# Side-chain substitutions in a nanobody against an actinomycete carrier domain

The target is a carrier domain-containing protein from Actinomycetes.

Target sequence: MTPTQARRAEVNDAVKRIVALESRLSLAPHEIPDAEPLNGDLLKVNSLGFLGMLVRLEDELDVTLPDDLFTGRTFHTVADLTGVVLLAVGEQS

Starting nanobody, numbered sequentially along the chain: QVQLQESGGGLVQAGGSLRLSCAASGSLTDDTIVGWYRQAPGKQREFVAISVDGKTKSAGSVKGRFTISRDNAKNTVYLQMNSLEPEDTAVYYCNVSIDLEEYWGQGTQVTVSA

The predicted pose of the binder on its target:
């Protein structure tokens, strides 16, 4: 596994763990598909919950996420959120 | 079912300060996600500030001027607003997320005159 692949896996795992906790699920990260909707049949992430997850991700990963994520940008899936976080982490590494 | 009530709004001149309060009917803990939003006439409701796990974040347009805080012992959330500008004129709403549900207050009007 390359360093970039290891970092992607780390971020993907953190995102999945935090979305499961926000949705009150006892699922392991690998049990959540990347394409899973953030607010659908499985995951229940409301608008304020989404912003709370961003704050938690900033703290856990020690990064600063772009302000526009907090001001009305929407995301549909776990993969969408993971992708934005990965971009921010890569720019700050 | 959580009920929220904002207070502390009013008329203030540009450059002034106000402190908004939001009383919650339920218990707040540090992991309770709380926030402030605002809606100006003819605009969509917009994010102002959020607090969770002892961390805070403010919208870029109010960064350095507005500070969210909370007193969990009093089940109250605050928004300190400094260096107010006419563009801050809006109805301000507090909200919380508890048990997968968002709860909103009725709002308090803030009017900033030139």
């Amino acid at each position: 596994m390359t360093p970039t692949q290891a970092r992607r896996a780390e971020v993907n795992d953190a995102v999945k763990r935090i979305v499961a906790l926000e949705s009150r699920l006892s699922l392991a990260p690998h049990e959540i598909p990347d394409a899973e909707p953030l607010n659908g049949d499985l995951l229940k992430v409301n608008s304020l919950g989404f912003l709370g997850m961003l704050v938690r991700l900033e703290d856990e990963l020690d990064v600063t996420l772009p302000d526009d994520l907090f001001t009305g940008r929407t995301f549909h899936t776990v993969a969408d959120l993971t992708g934005v976080v990965l971009l921010a982490v890569g720019e700050q590494s | 079912q959580v009920q929220l009530q904002e207070s502390g709004g009013g008329l203030v001149q540009a450059g002034g300060s106000l402190r908004l309060s939001c009383a919650a009917s339920g218990s707040l803990t540090d992991d309770t996600i709380v926030g402030w939003y605002r809606q100006a006439p003819g605009k969509q409701r917009e994010f102002v500030a959020i607090s969770v796990d002892g961390k805070t974040k403010s919208a870029g347009s109010v960064k350095g001027r507005f500070t969210i805080s909370r007193d969990n012992a009093k089940n109250t959330v605050y928004l300190q607003m400094n260096s107010l500008e006419p563009e801050d004129t809006a109805v301000y709403y507090c909200n919380v997320s508890i048990d997968l549900e968002e709860y909103w207050g009725q709002g308090t009007q803030v009017t900033v005159s030139a």

All structures and binding outcomes here are computer predictions, not measurements.

## Round 1: Tyr33 and Leu55

When tyrosine in place of Ile33 and leucine in place of Lys55 are modeled in the binder, the complex is destabilized. In CDR1, Ile33 rests on target Leu48 and Gly52; tyrosine extends further, hydrogen-bonding to target Glu22 and Arg56. In CDR2, Leu55 trades a salt bridge with target Asp59 for contact with target Val55. Binder Asp31 and Val52 lose contacts, so the larger ring may displace its neighbors. The starting design remains the current lead.

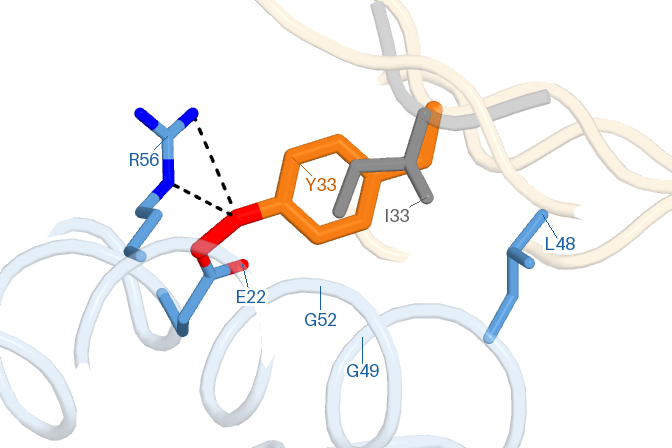
Tyrosine in place of Ile33 near target Glu22, Leu48, Gly52 and Arg56, with the old side chain gray, the new one orange and target residues blue. Throughout, dashed lines are the polar contacts of just the one model drawn; the text counts only contacts that most of the models share.

## Round 2: Glu99 and Ile100

Glutamate in place of Asp99 with isoleucine in place of Leu100, compared with the current lead, produces equivalent predicted binding. Both CDR3 substitutions are conservative. Glu99 keeps the salt bridge to target Arg24, while Ile100 stays against target Ser23 and Lys44, leaves Arg24 and adds a backbone hydrogen bond to Asn46. Neither is kept.

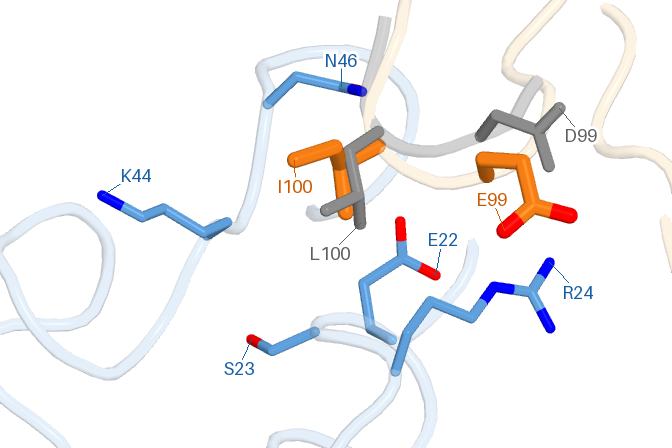
Glutamate in place of Asp99 and isoleucine in place of Leu100, near target Ser23, Arg24, Lys44 and Asn46.

## Round 3: Val33, Val50 and Glu99

The variant with valine in place of both Ile33 and Ile50, and glutamate in place of Asp99, is expected to bind more strongly than the current lead. Val33 still meets target Leu48 and Gly52, and Val50 in CDR2 keeps target Leu51 but releases Leu48. This time Glu99 only grazes target Arg24. Smaller side chains may let the target's helix settle closer, and binder Lys57 does gain packing against target Glu58. All three substitutions enter the current lead.

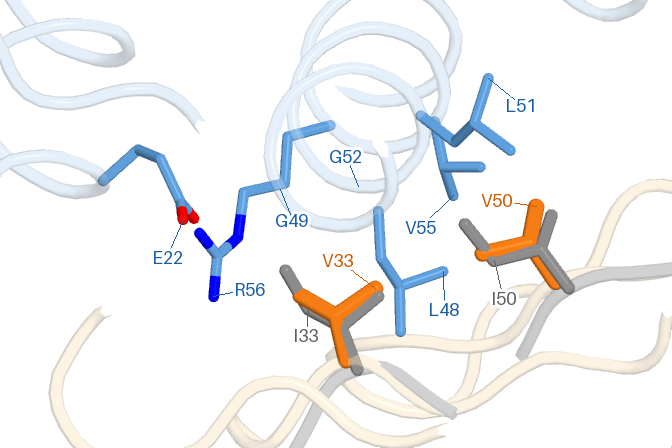
Valine in place of Ile33 and Ile50, near target Leu48, Leu51 and Gly52.

## Round 4: Tyr52, Tyr55 and Ser99

The binder bearing tyrosine in place of both Val52 and Lys55, and serine in place of Glu99, is predicted to hold the target far less well than the current lead. Val52 in CDR2 nestles against target Gly52, Val55 and Arg56; tyrosine loses the Val55 contact. Tyr55 reaches that valine but reduces the salt bridge with target Asp59 to a hydrogen bond. Ser99 remains peripheral, so the two rings are the likelier cause.

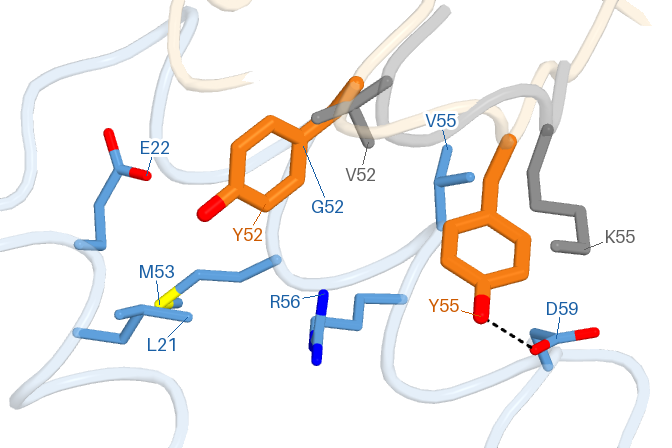
Tyrosine in place of Val52 and Lys55, near target Gly52, Val55, Arg56 and Asp59.

## Round 5: Leu52, Tyr96 and Ser102

When leucine in place of Val52, tyrosine in place of Val96 and serine in place of Glu102 are modeled, the complex is greatly destabilized. Even leucine at binder position 52 loses target Val55. In CDR3, Glu102 lies against target Asn46 and Leu48 and accepts a hydrogen bond from the Leu48 backbone, all of which the shorter serine forfeits. Position 96 scarcely meets the target with either side chain.

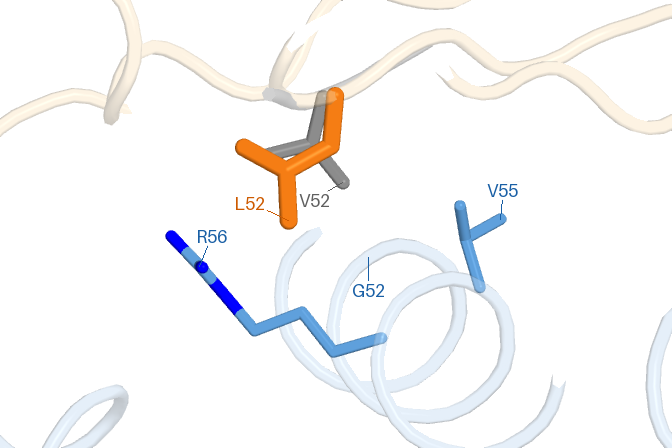
Leucine in place of Val52, near target Gly52, Val55 and Arg56.

## Round 6: Gln99 and His102

Glutamine in place of Glu99 with histidine in place of Glu102 produces looser predicted binding than the current lead. Position 99 stays marginal, while His102 only brushes target Asn46 and Ser47 and loses the bond to Leu48. A carboxylate suits an exposed backbone NH, which may explain why both replacements of Glu102 accompany setbacks.

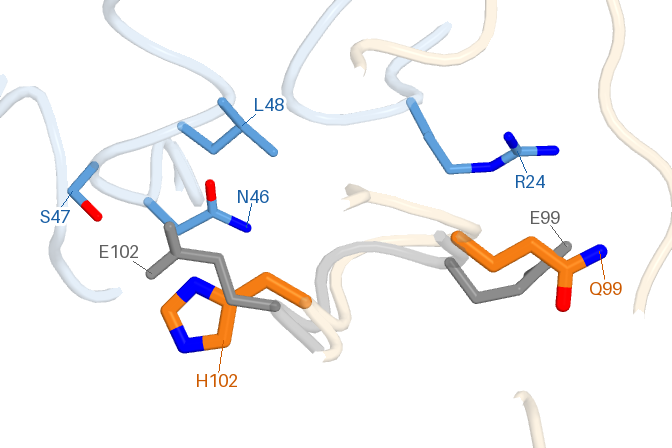
Glutamine in place of Glu99 and histidine in place of Glu102, near target Arg24, Asn46, Ser47 and Leu48.

## Round 7: Tyr53 and Thr95

The variant with tyrosine in place of Asp53 and threonine in place of Asn95 is expected to bind more weakly than the current lead. Tyr53 in CDR2 leans on target Arg56 but cannot reproduce the aspartate's salt bridge. Thr95 in CDR3 touches target Leu48 as asparagine does, leaving the lost charge pair as the more plausible cost.

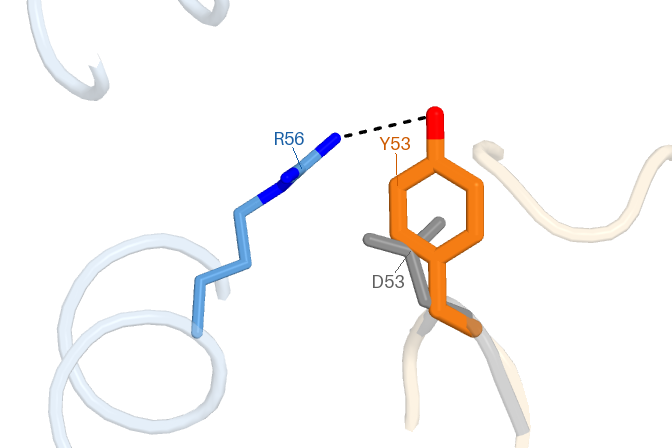
Tyrosine in place of Asp53, beside target Arg56.

## Round 8: Glu31 and Arg100

The binder bearing glutamate in place of Asp31 and arginine in place of Leu100 is predicted to hold the target about as well as the current lead. Glu31 in CDR1 loses a backbone hydrogen bond with target Arg56. Arg100 gains one to the backbone of target Ser23 but brings a positive charge near target Lys44. These effects may cancel, and neither substitution is kept.

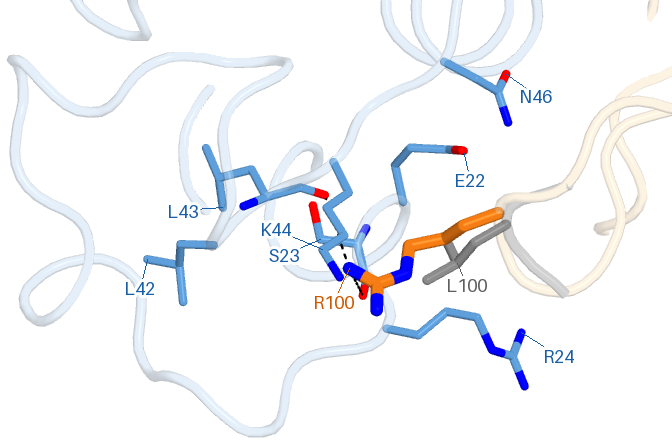
Arginine in place of Leu100, near target Ser23, Arg24, Lys44 and Asn46.

## Round 9: Leu55 and His100

When leucine in place of Lys55 and histidine in place of Leu100 are modeled, the complex is stabilized. His100 hydrogen-bonds to the backbones of target Ser23 and Lys44, which leucine's side chain cannot do, and probably avoids arginine's repulsion by being mostly neutral. Leu55 again exchanges the salt bridge to target Asp59 for nonpolar contact with target Val55. Binder Asp31 gives up target Arg56 and pairs with Arg24. Both substitutions enter the current lead, their separate contributions unresolved.

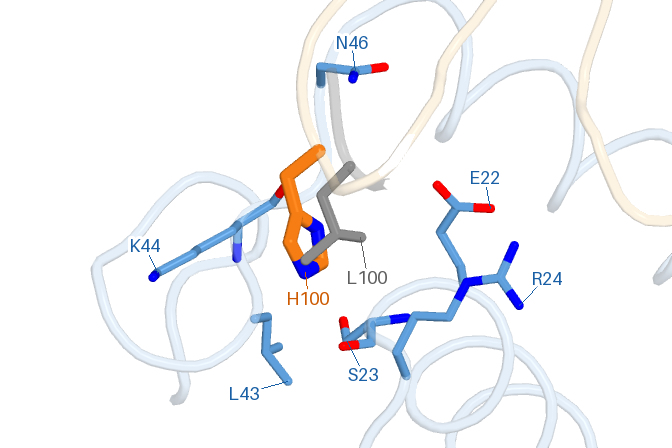
Histidine in place of Leu100, near target Ser23, Lys44 and Asn46.

## Round 10: Glu31 and Glu97

Glutamate in place of both Asp31 and Ser97 produces looser predicted binding than the current lead. Despite its unchanged charge, Glu31 fails to keep the salt bridge with target Arg24. In CDR3, Glu97 loses serine's hydrogen bond to target Asn46 and sits near target Glu22, where repulsion is likely.

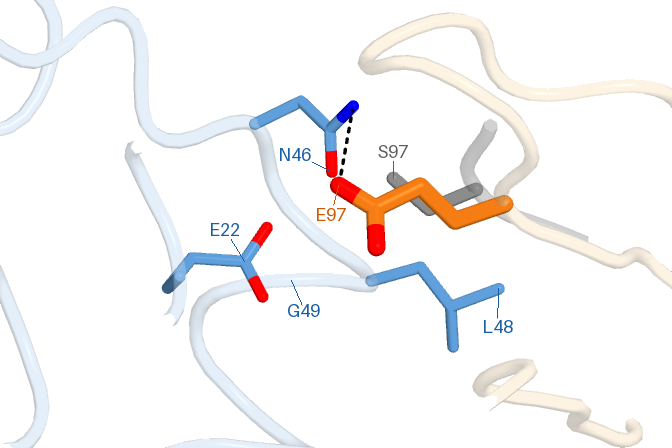
Glutamate in place of Ser97, near target Glu22, Asn46 and Leu48.

## Round 11: Met35, Asn57 and Glu100

The variant with methionine in place of Gly35, asparagine in place of Lys57 and glutamate in place of His100 is expected to bind far more weakly than the current lead. Met35 in CDR1 reaches target Leu48 and Leu51, but binder Phe47 and Val50 lose Leu51, suggesting crowding. Asn57 in CDR2 offers target Glu58 a hydrogen bond instead of a salt bridge. Glu100, a poor donor, drops the bonds to target Ser23 and Lys44.

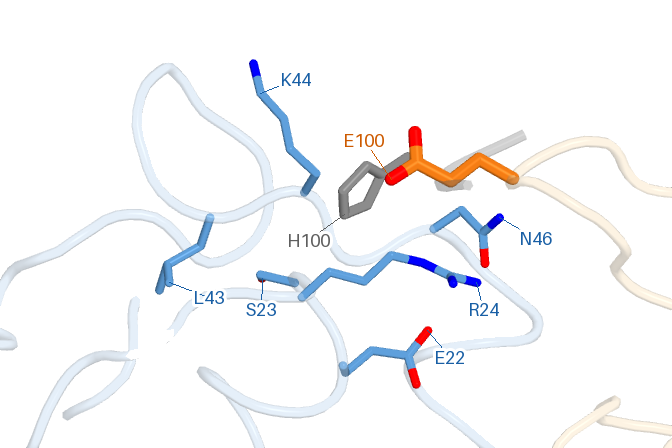
Glutamate in place of His100, near target Ser23, Lys44 and Asn46.

## Round 12: Tyr52 and Lys55

The binder bearing tyrosine in place of Val52 and lysine in place of Leu55 is predicted to hold the target far less well than the current lead. Lys55 restores the salt bridge with target Asp59, but Tyr52 again misses target Val55, and binder Asp31 parts from target Arg24. The ring may fit poorly against this helix.

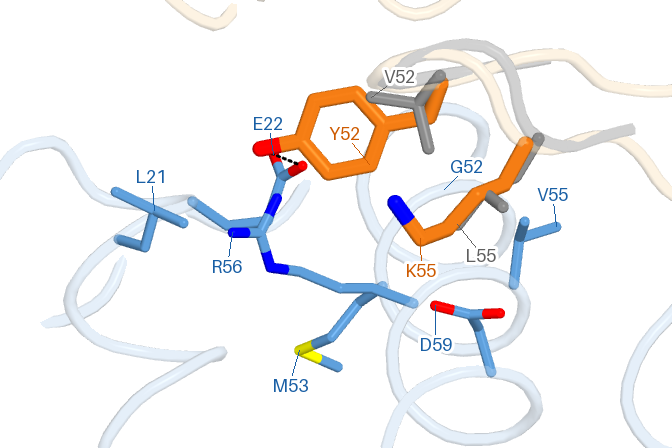
Tyrosine in place of Val52 and lysine in place of Leu55, near target Gly52, Val55, Arg56 and Asp59.

## Round 13: Ile33 and Lys55

When isoleucine in place of Val33 and lysine in place of Leu55 are modeled, the complex is destabilized. Ile33 adds contact with target Gly49, and Lys55 regains its pairing with target Asp59 at the expense of target Val55. The link from binder Asp31 to target Arg24 breaks again. The milder loss than in round 12, which shares Lys55, suggests that Tyr52 is the more disruptive companion.

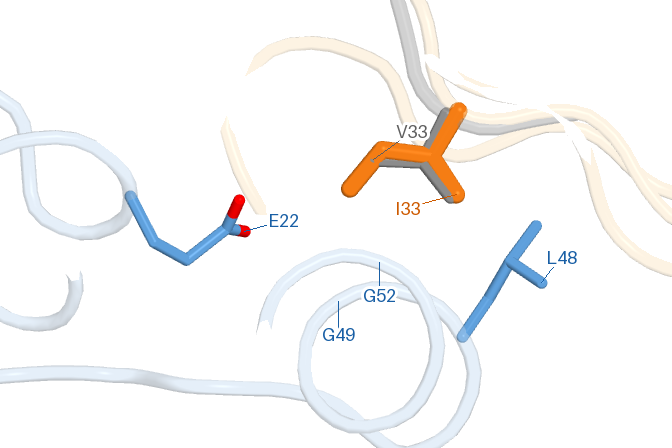
Isoleucine in place of Val33, near target Leu48, Gly49 and Gly52.

## Round 14: Leu31 and Arg52

Leucine in place of Asp31 with arginine in place of Val52 produces much looser predicted binding than the current lead. Leu31 abandons target Arg24 and finds no lasting partner. Arg52 forms a salt bridge with target Glu22 but leaves target Val55 and Arg56. The new charge pair apparently cannot offset these losses.

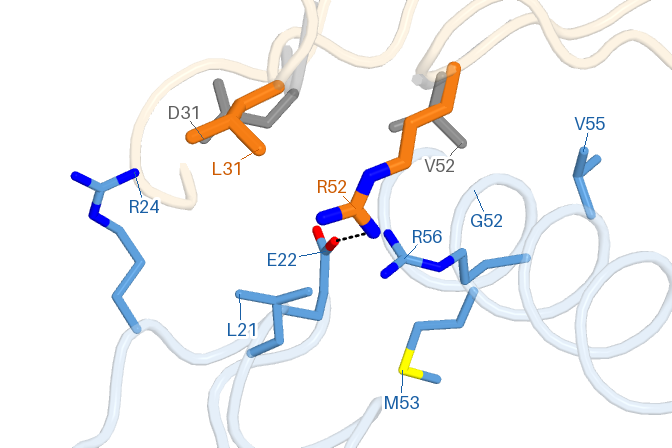
Leucine in place of Asp31 and arginine in place of Val52, near target Glu22, Arg24, Gly52, Val55 and Arg56.

## Round 15: Ile95 and Gly97

The variant with isoleucine in place of Asn95 and glycine in place of Ser97 is expected to bind more weakly than the current lead. Ile95 preserves contact with target Leu48. Gly97, lacking a side chain, loses the hydrogen bond to target Asn46 and most contact with Leu48, probably the greater cost.

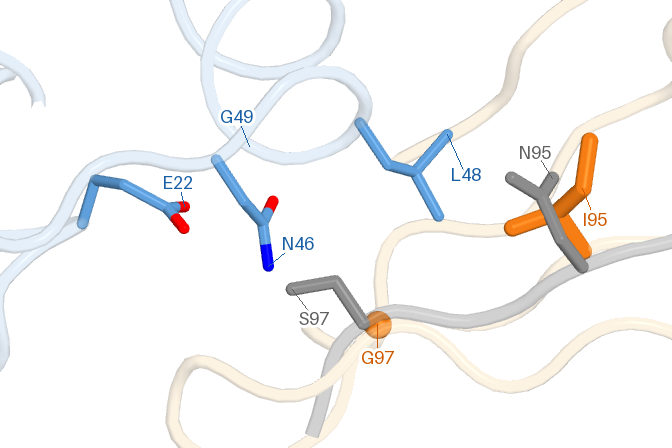
Isoleucine in place of Asn95 and glycine in place of Ser97, near target Asn46 and Leu48.

## Round 16: Tyr34, Ser52 and Tyr57

The binder bearing tyrosine in place of both Val34 and Lys57, and serine in place of Val52, is predicted to hold the target far less well than the current lead. Tyr57 lies broadly against the target and hydrogen-bonds to its backbone at Leu65 and Asp67, but sacrifices the Glu58 salt bridge and Phe70 contact. Ser52 retains only target Gly52, so shrinking this position also sheds packing. Position 34 in CDR1 stays marginal.

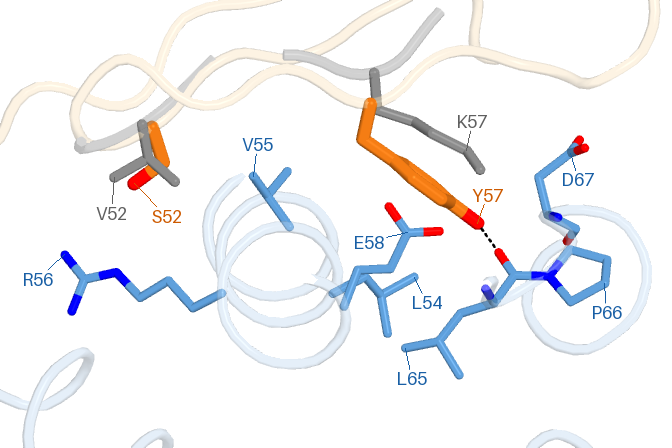
Serine in place of Val52 and tyrosine in place of Lys57, near target Val55, Glu58, Leu65 and Asp67.

## Round 17: Glu31, Gly55 and Gly97

When glutamate in place of Asp31 and glycine in place of both Leu55 and Ser97 are modeled, the complex is greatly destabilized. Glu31 loses target Arg24, Gly55 hardly reaches target Val55 or Asp59, and Gly97 releases target Asn46. All three binding loops give up contacts, and the glycines may also make their loops floppier.

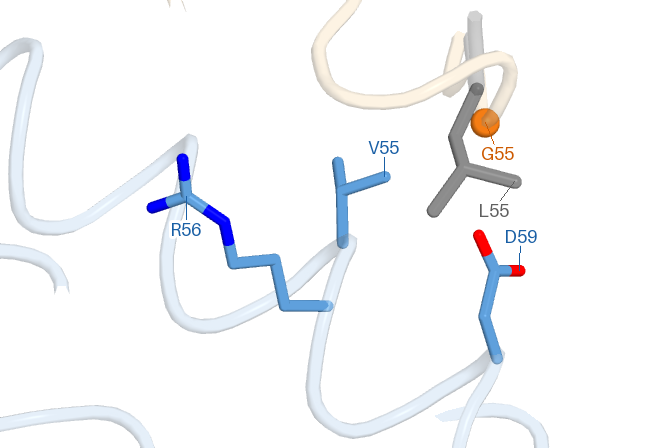
Glycine in place of Leu55, near target Val55 and Asp59.

## Round 18: Asn31, Lys97 and Tyr100

Asparagine in place of Asp31, lysine in place of Ser97 and tyrosine in place of His100 produce much looser predicted binding than the current lead. Lys97 gains a salt bridge with target Glu22 but loses the hydrogen bond to Asn46. Neutral Asn31 no longer pairs with target Arg24, and Tyr100 rests on that arginine with none of histidine's hydrogen bonds.

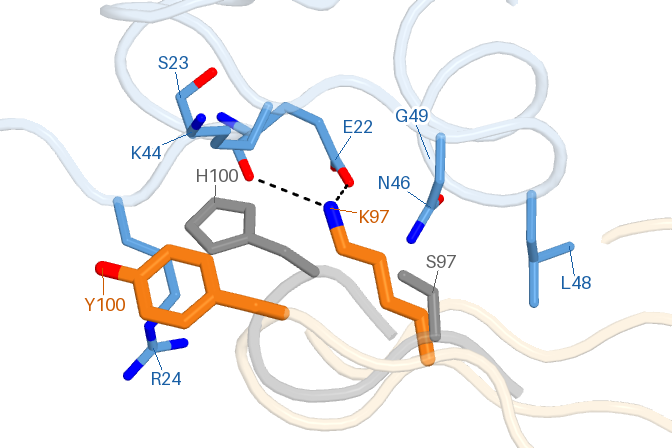
Lysine in place of Ser97 and tyrosine in place of His100, near target Glu22, Ser23, Arg24, Lys44 and Asn46.

## What the target asks of a binder

The best design is the lead from round 9, which differs from the start by Val33, Val50, Leu55, Glu99 and His100. It is predicted to bind far better than the starting nanobody, with a confidently modeled interface.

Final sequence: QVQLQESGGGLVQAGGSLRLSCAASGSLTDDTVVGWYRQAPGKQREFVAVSVDGLTKSAGSVKGRFTISRDNAKNTVYLQMNSLEPEDTAVYYCNVSIEHEEYWGQGTQVTVSA

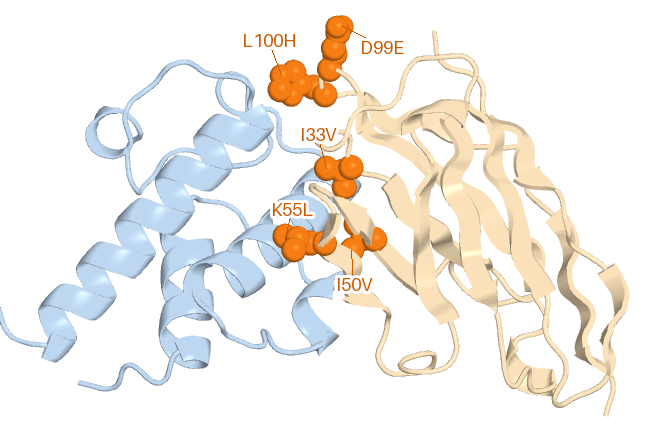
The final complex, with the target pale blue, the binder pale orange and side chains that differ from the start as orange spheres.

Because substitutions come in groups, the preferences of single positions are inferences. The predictions favor compact nonpolar side chains against the target helix bearing Leu48, Leu51, Gly52 and Val55: valines at binder positions 33, 50 and 52, with Leu55 alongside and framework Phe47 on target Leu51 and Phe70. Val52 appears least tolerant, since every replacement, larger or smaller, loses target Val55 and accompanies a large predicted setback.

Around this core, the predictions favor binder Asp31, Asp53 and Lys57, paired respectively with target Arg24, Arg56 and Glu58. In CDR3 they favor a small hydrogen-bonding Ser97 at target Asn46, His100 against the backbone of target Ser23 and Lys44, and Glu102 beside target Asn46 and Leu48. Binder position 99 contributes little direct contact.

The models argue against bulky side chains at binder positions 33, 35 and 52, glycine at 55 or 97, and an acid near target Glu22. They also discourage trading an established fit for a new bond: every variant that gains a hydrogen bond or salt bridge to target Glu22 is predicted to bind less well overall.